Q: The target is a ubiquitin-like protease family profile domain-containing protein from Onygenales.

Target sequence: MAELFIAISQPRNQTLGTYHWALYLQISSTEHAVFQIVGDPCNFKYDESSAAPQNSIHHIENIRVAEIDHVDHFRQVVKDQKIENEMYNWGCQQWVLDVLEALVEDDLLTDYDHDEAKLKLVPLFGVQIEDKYEV

Starting binder: SEAEKQQLIADDAREMRKLKRLIELYALHTARIIENSGPLSDFDKQQIANNKQQMKDLRAFLKMVEERKARRKRQ

A: All structures and binding effects here are model predictions, so experiments might show something different.

Q: Does Gln47→Thr in the binder impair binding?

A: Yes, predicted binding is impaired. This puts a shorter, branched side chain in helix 2, but neither version has a reliable placement on the target, so contacts cannot explain the loss. Gln47 stays.

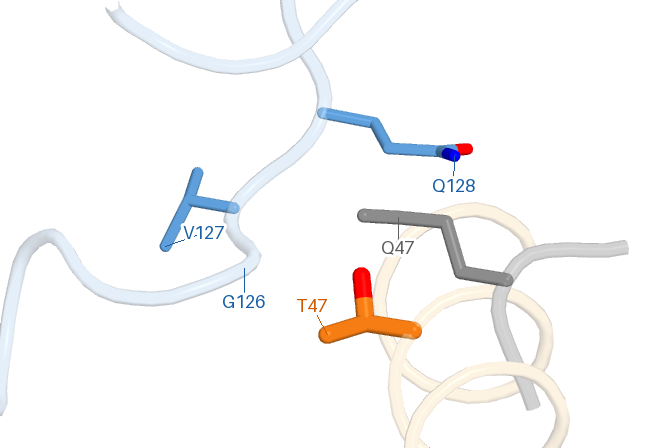
Gln47→Thr near target Gly126, Val127 and Gln128, with the old side chain gray, the new one orange and target residues blue. Throughout, dashed lines are the polar contacts of just the one model drawn; the discussion ignores those that don't recur across predictions.

Q: Is Leu28→Tyr something I'd regret ordering?

A: Not really; predicted binding is about the same. With either leucine or a larger aromatic ring at this helix 1 position, the binder's placement remains uncertain. The mutation is not kept.

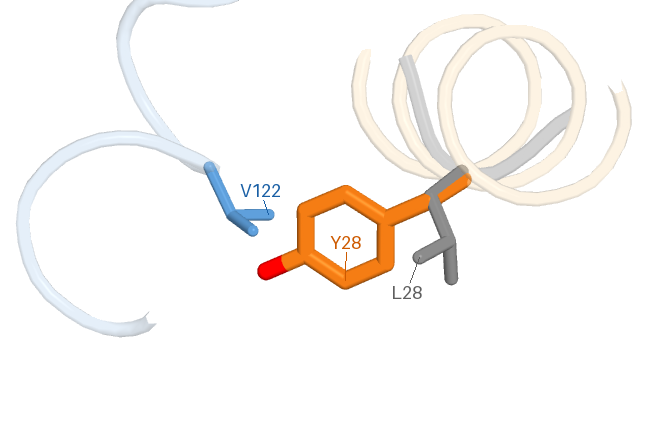
Leu28→Tyr beside target Val122.

Q: Is the Leu25→Ala mutant a better binder, a worse one, or equivalent?

A: Worse, by prediction. Alanine strips most of a hydrophobic side chain from helix 1. That may remove useful packing surface, though neither version docks clearly enough to tell. The starting design stands.

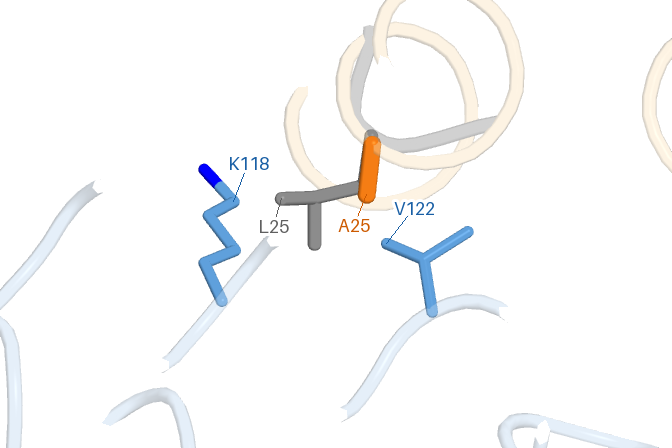
Leu25→Ala near target Lys118 and Val122, with the old binder laid onto the new pose.

Q: After Arg14→Lys/Tyr26→Phe/Arg32→Glu, how well does it bind?

A: Less well than before, the model predicts. Along helix 1, this swaps one positive group for another, removes a hydroxyl and reverses a charge. No dependable binding arrangement emerges, and no single mutation can be blamed. All are dropped.

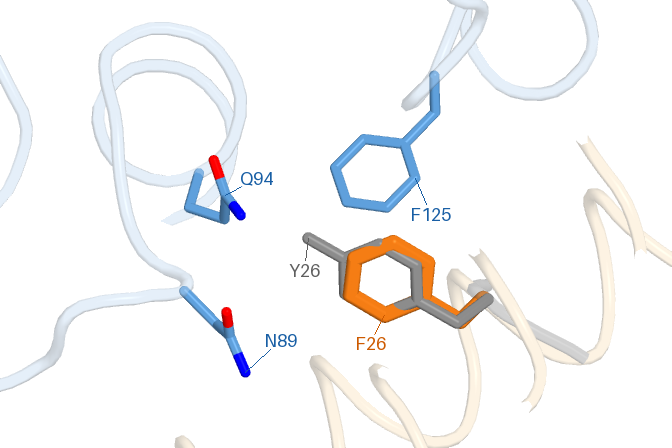
Tyr26→Phe with target Asn89, Gln94 and Phe125.

Q: Does Lys18→Gly/Arg21→Ala/Leu22→Val impair binding?

A: Yes, computed binding is weaker. Helix 1 loses two positive charges and gains glycine and valine, both relatively poor helix formers. Either effect could matter, but the placement is too uncertain to say. The start remains the best design so far.

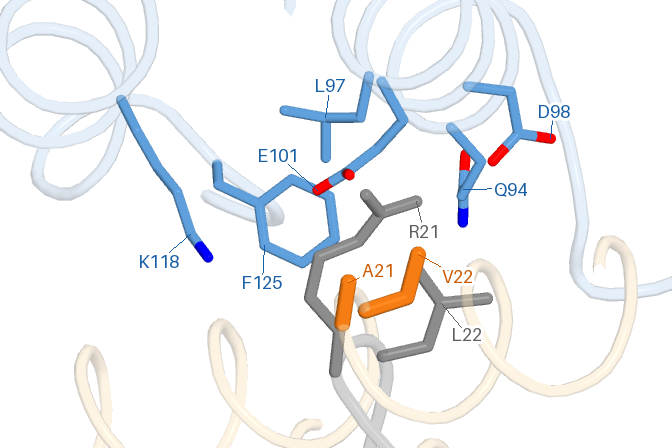
Leu22→Val and Arg21→Ala near target Gln94, Leu97, Asp98 and Glu101.

Q: Would I regret ordering Leu25→Met?

A: No, it greatly improves predicted binding. The binder, previously without a clear placement, now settles on the target, with Met25 of helix 1 nestled against target Leu97, Lys118, Val122 and Phe125. Methionine is unbranched and flexible, so it plausibly reaches into this largely hydrophobic patch in a way that branched leucine and short alanine cannot. This becomes the best design so far.

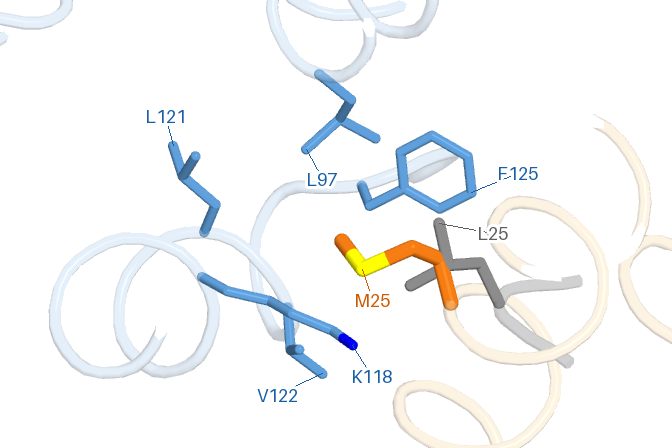
Leu25→Met among target Leu97, Lys118, Leu121, Val122 and Phe125.

Q: Evaluate Leu28→Phe/Arg32→Tyr/Asp57→Glu on top of that: better, worse or equivalent?

A: Equivalent, as modelled. In helix 1, Phe28 keeps leucine's contact with target Val122 and adds target Lys118, while Tyr32 rests on target Pro123 as arginine does. In helix 2, Glu57 hydrogen-bonds to target Tyr88 and Asn89, where aspartate only grazes the latter. The added contacts bring no evident benefit, and the mutant is set aside.

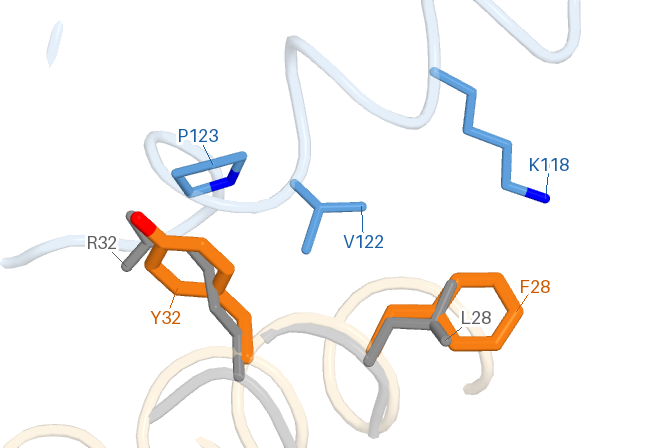
Leu28→Phe and Arg32→Tyr with target Lys118, Val122 and Pro123.

Q: How well does it bind after Lys18→Arg?

A: Far less well, according to the prediction. Lys18, in helix 1, forms a salt bridge with target Glu84 and lies against target Asp98. Arginine pairs with Asp98 and gives up Glu84. Elsewhere, binder Leu19, Gln47 and Gln54 lose their contacts with target Met87, Val127 and Asn89, respectively, although binder Arg17 and Phe43 gain others. The charge is unchanged, so arginine's bulkier tip may be shifting the whole interface. Lys18 stays.

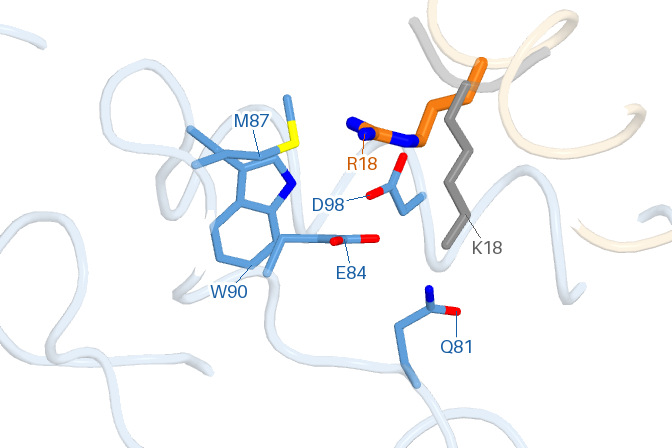
Lys18→Arg with target Glu84, Met87, Trp90 and Asp98.

Q: Does Arg32→Trp impair binding?

A: No, it improves predicted binding. Both side chains reach from helix 1 to target Pro123, but tryptophan's broad, flat ring system probably covers the proline better. The earlier mutant containing Tyr32 shows no gain, so ring size may matter, though its other mutations blur the comparison. Trp32 is carried forward with Met25.

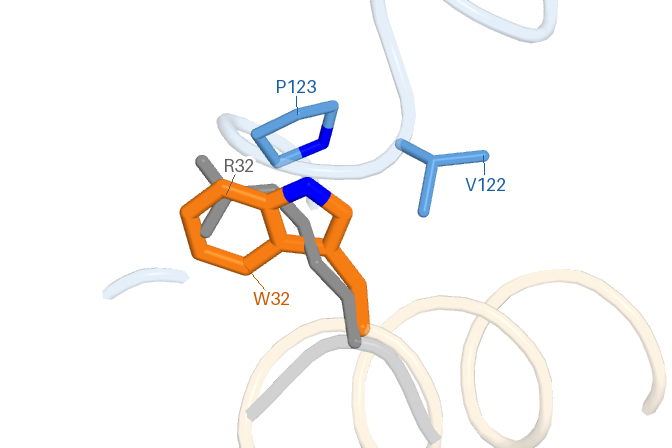
Arg32→Trp beside target Val122 and Pro123.

Q: Is His29→Phe an order I'd regret?

A: Probably; modelled binding gets far worse. Both rings reach from helix 1 to target Val122, Pro123 and Val127, but histidine also hydrogen-bonds to the backbone of target Phe125. Phenylalanine has no polar group to offer and can only rest against that residue. Losing this bond is the likely cause, and a new one from binder Gln47 to the backbone of target Gly126 does not appear to compensate. His29 stays.

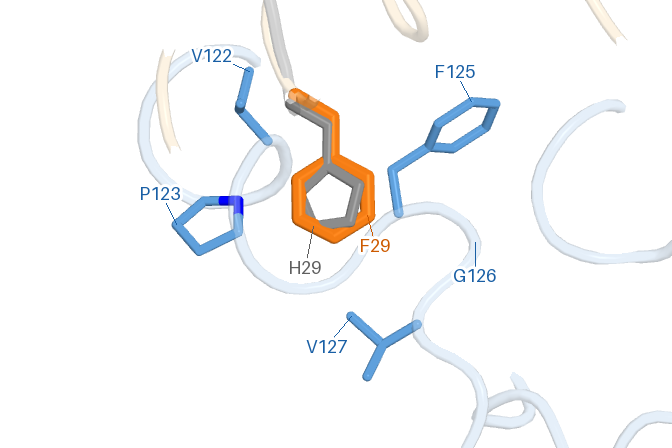
His29→Phe with target Val122, Pro123, Phe125, Gly126 and Val127.

Q: How would you rate Arg21→Gln: better, worse or equivalent?

A: A worse binder, by prediction. Arg21, in helix 1, both touches target Glu101 and forms a salt bridge with it. Neutral glutamine keeps only the touch. Binder Lys18 gains a bridge to target Asp98, apparently without making up the difference, which suggests this acidic stretch favors a positive charge at position 21. Arg21 is retained.

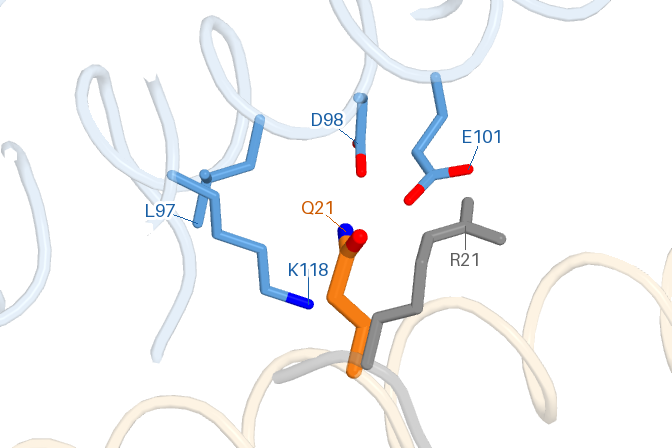
Arg21→Gln near target Leu97, Asp98, Glu101 and Lys118.

Q: After Leu22→Asn, how well does it bind?

A: Better than before, the model suggests. Leucine in helix 1 presses against target Gln94, whereas asparagine only brushes target Gln94 and Phe125. The gains appear next door: binder Arg21 now lies against target Leu97, hydrogen-bonds to its backbone and forms a salt bridge with target Asp98. Asparagine may let that neighbor settle closer. Asn22 joins the best design so far.

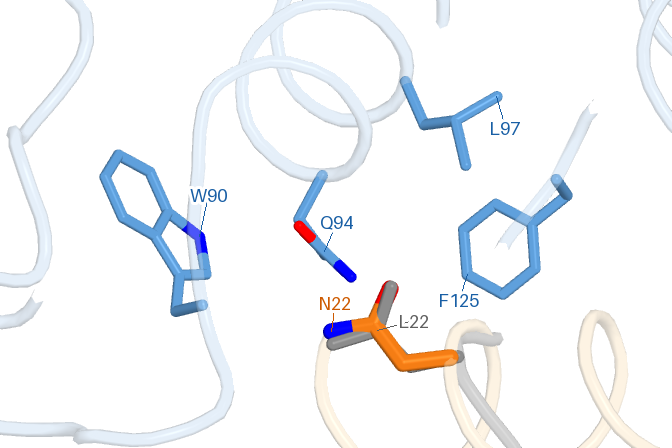
Leu22→Asn near target Trp90, Gln94, Leu97 and Phe125.

Q: Does Asn22→Met/Tyr26→Asn/Gln54→Asn impair binding?

A: No; predicted binding is left intact. In helix 1, Met22 replaces asparagine's light touch with packing against target Met87, Asn89, Trp90 and Gln94, while Asn26 gives up most of tyrosine's contact with target Phe125. In helix 2, shortening Gln54 removes its hydrogen bond to target Asn89. Gains and losses may cancel, and none of these mutations is kept.

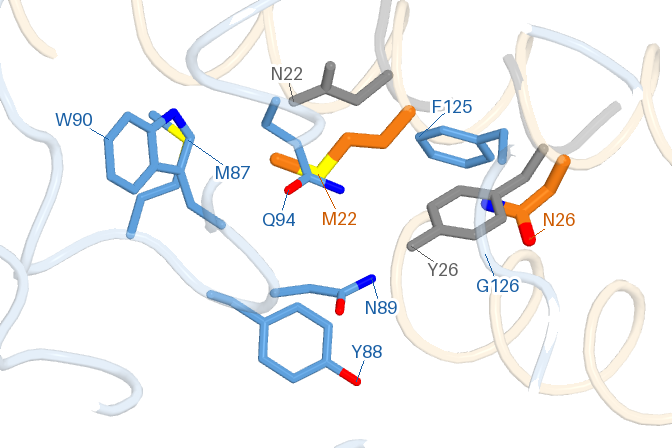
Asn22→Met and Tyr26→Asn with target Met87, Asn89, Trp90, Gln94 and Phe125.

Q: Would I regret ordering Tyr26→Val?

A: Not really; computed binding is essentially unchanged. Tyrosine leans from helix 1 onto target Phe125, which valine hardly reaches. Meanwhile, binder Arg14 switches its salt bridge from target Glu105 to Glu84, and binder Arg21 loses its hydrogen bond to the backbone of target Leu97. The ring seems dispensable, but with nothing gained, Tyr26 stays.

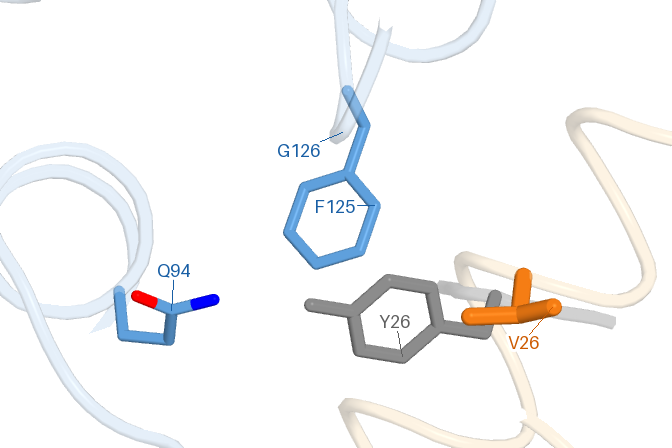
Tyr26→Val near target Gln94, Phe125 and Gly126.

Q: Evaluate Glu15→Ile/Leu19→Thr/Gln46→Arg: better, worse or equivalent?

A: It is expected to be a better binder. In helix 1, Glu15 sits near the like charges of target Glu84 and Glu86. Isoleucine removes that likely repulsion and rests against target Met87, while Thr19 largely gives up leucine's contact with the same methionine. In helix 2, Arg46 forms a salt bridge with target Glu130, where glutamine has no lasting partner. Binder Arg14 also moves to target Glu84. Better charge matching is a plausible cause, though no mutation can be credited alone. All three are kept.

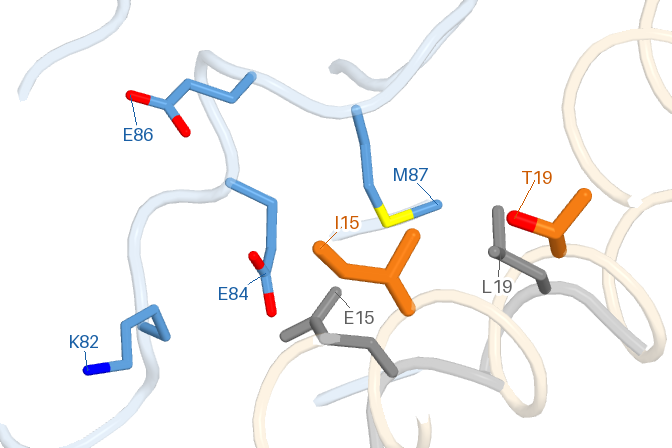
Glu15→Ile and Leu19→Thr with target Lys82, Glu84, Glu86 and Met87.

Q: With Tyr26→Ser, how well does that design bind?

A: About as well as before, by prediction. Serine loses tyrosine's hydrogen bond to target Asn89 and only skims target Phe125, while binder Phe43 picks up target Val127. As with valine, this helix 1 position appears to tolerate a small side chain. The mutation is not carried forward.

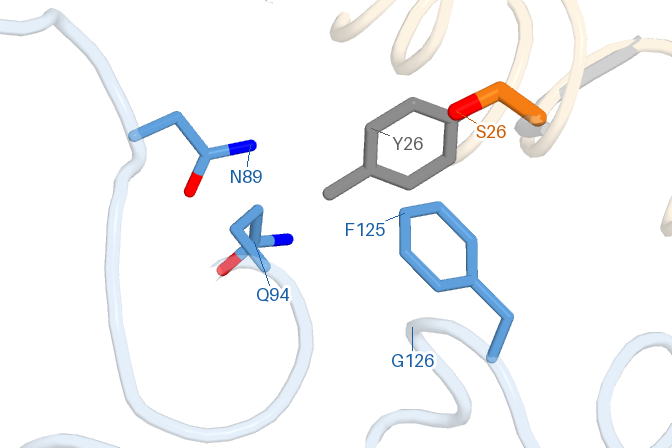
Tyr26→Ser near target Asn89, Gln94 and Phe125.

Q: Which design is best overall?

A: The one carrying Glu15→Ile/Leu19→Thr/Leu22→Asn/Leu25→Met/Arg32→Trp/Gln46→Arg. It has a well-defined modelled interface and is predicted to bind far better than the start.

Its sequence: SEAEKQQLIADDARIMRKTKRNIEMYALHTAWIIENSGPLSDFDKRQIANNKQQMKDLRAFLKMVEERKARRKRQ

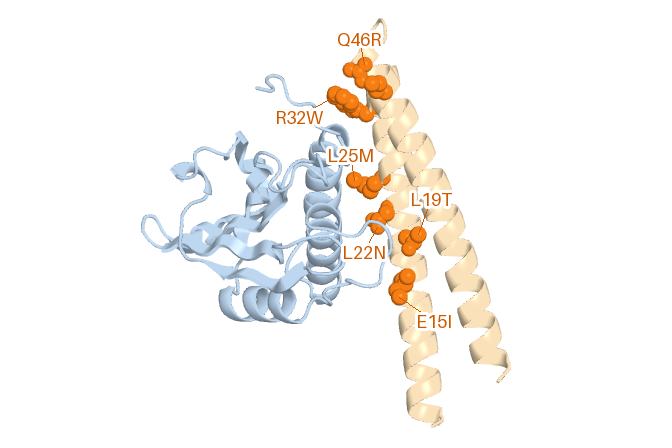
The final complex, with the target pale blue, the binder pale orange and side chains that differ from the start as orange spheres.

Q: What does this target want from a binder?

A: The predictions favor the binder's flexible Met25 in the patch around target Leu97, Val122 and Phe125, its His29 hydrogen-bonded to the target backbone, and its broad Trp32 over target Pro123. They favor lysine at 18 and arginine at 21 facing target Glu84, Asp98 and Glu101, asparagine over leucine at 22, and binder Ile15, Thr19 and Arg46 as a set. Position 26 is permissive. They disfavor leucine or alanine at 25, neutralizing 21, and the seemingly mild swaps to arginine at 18 or phenylalanine at 29.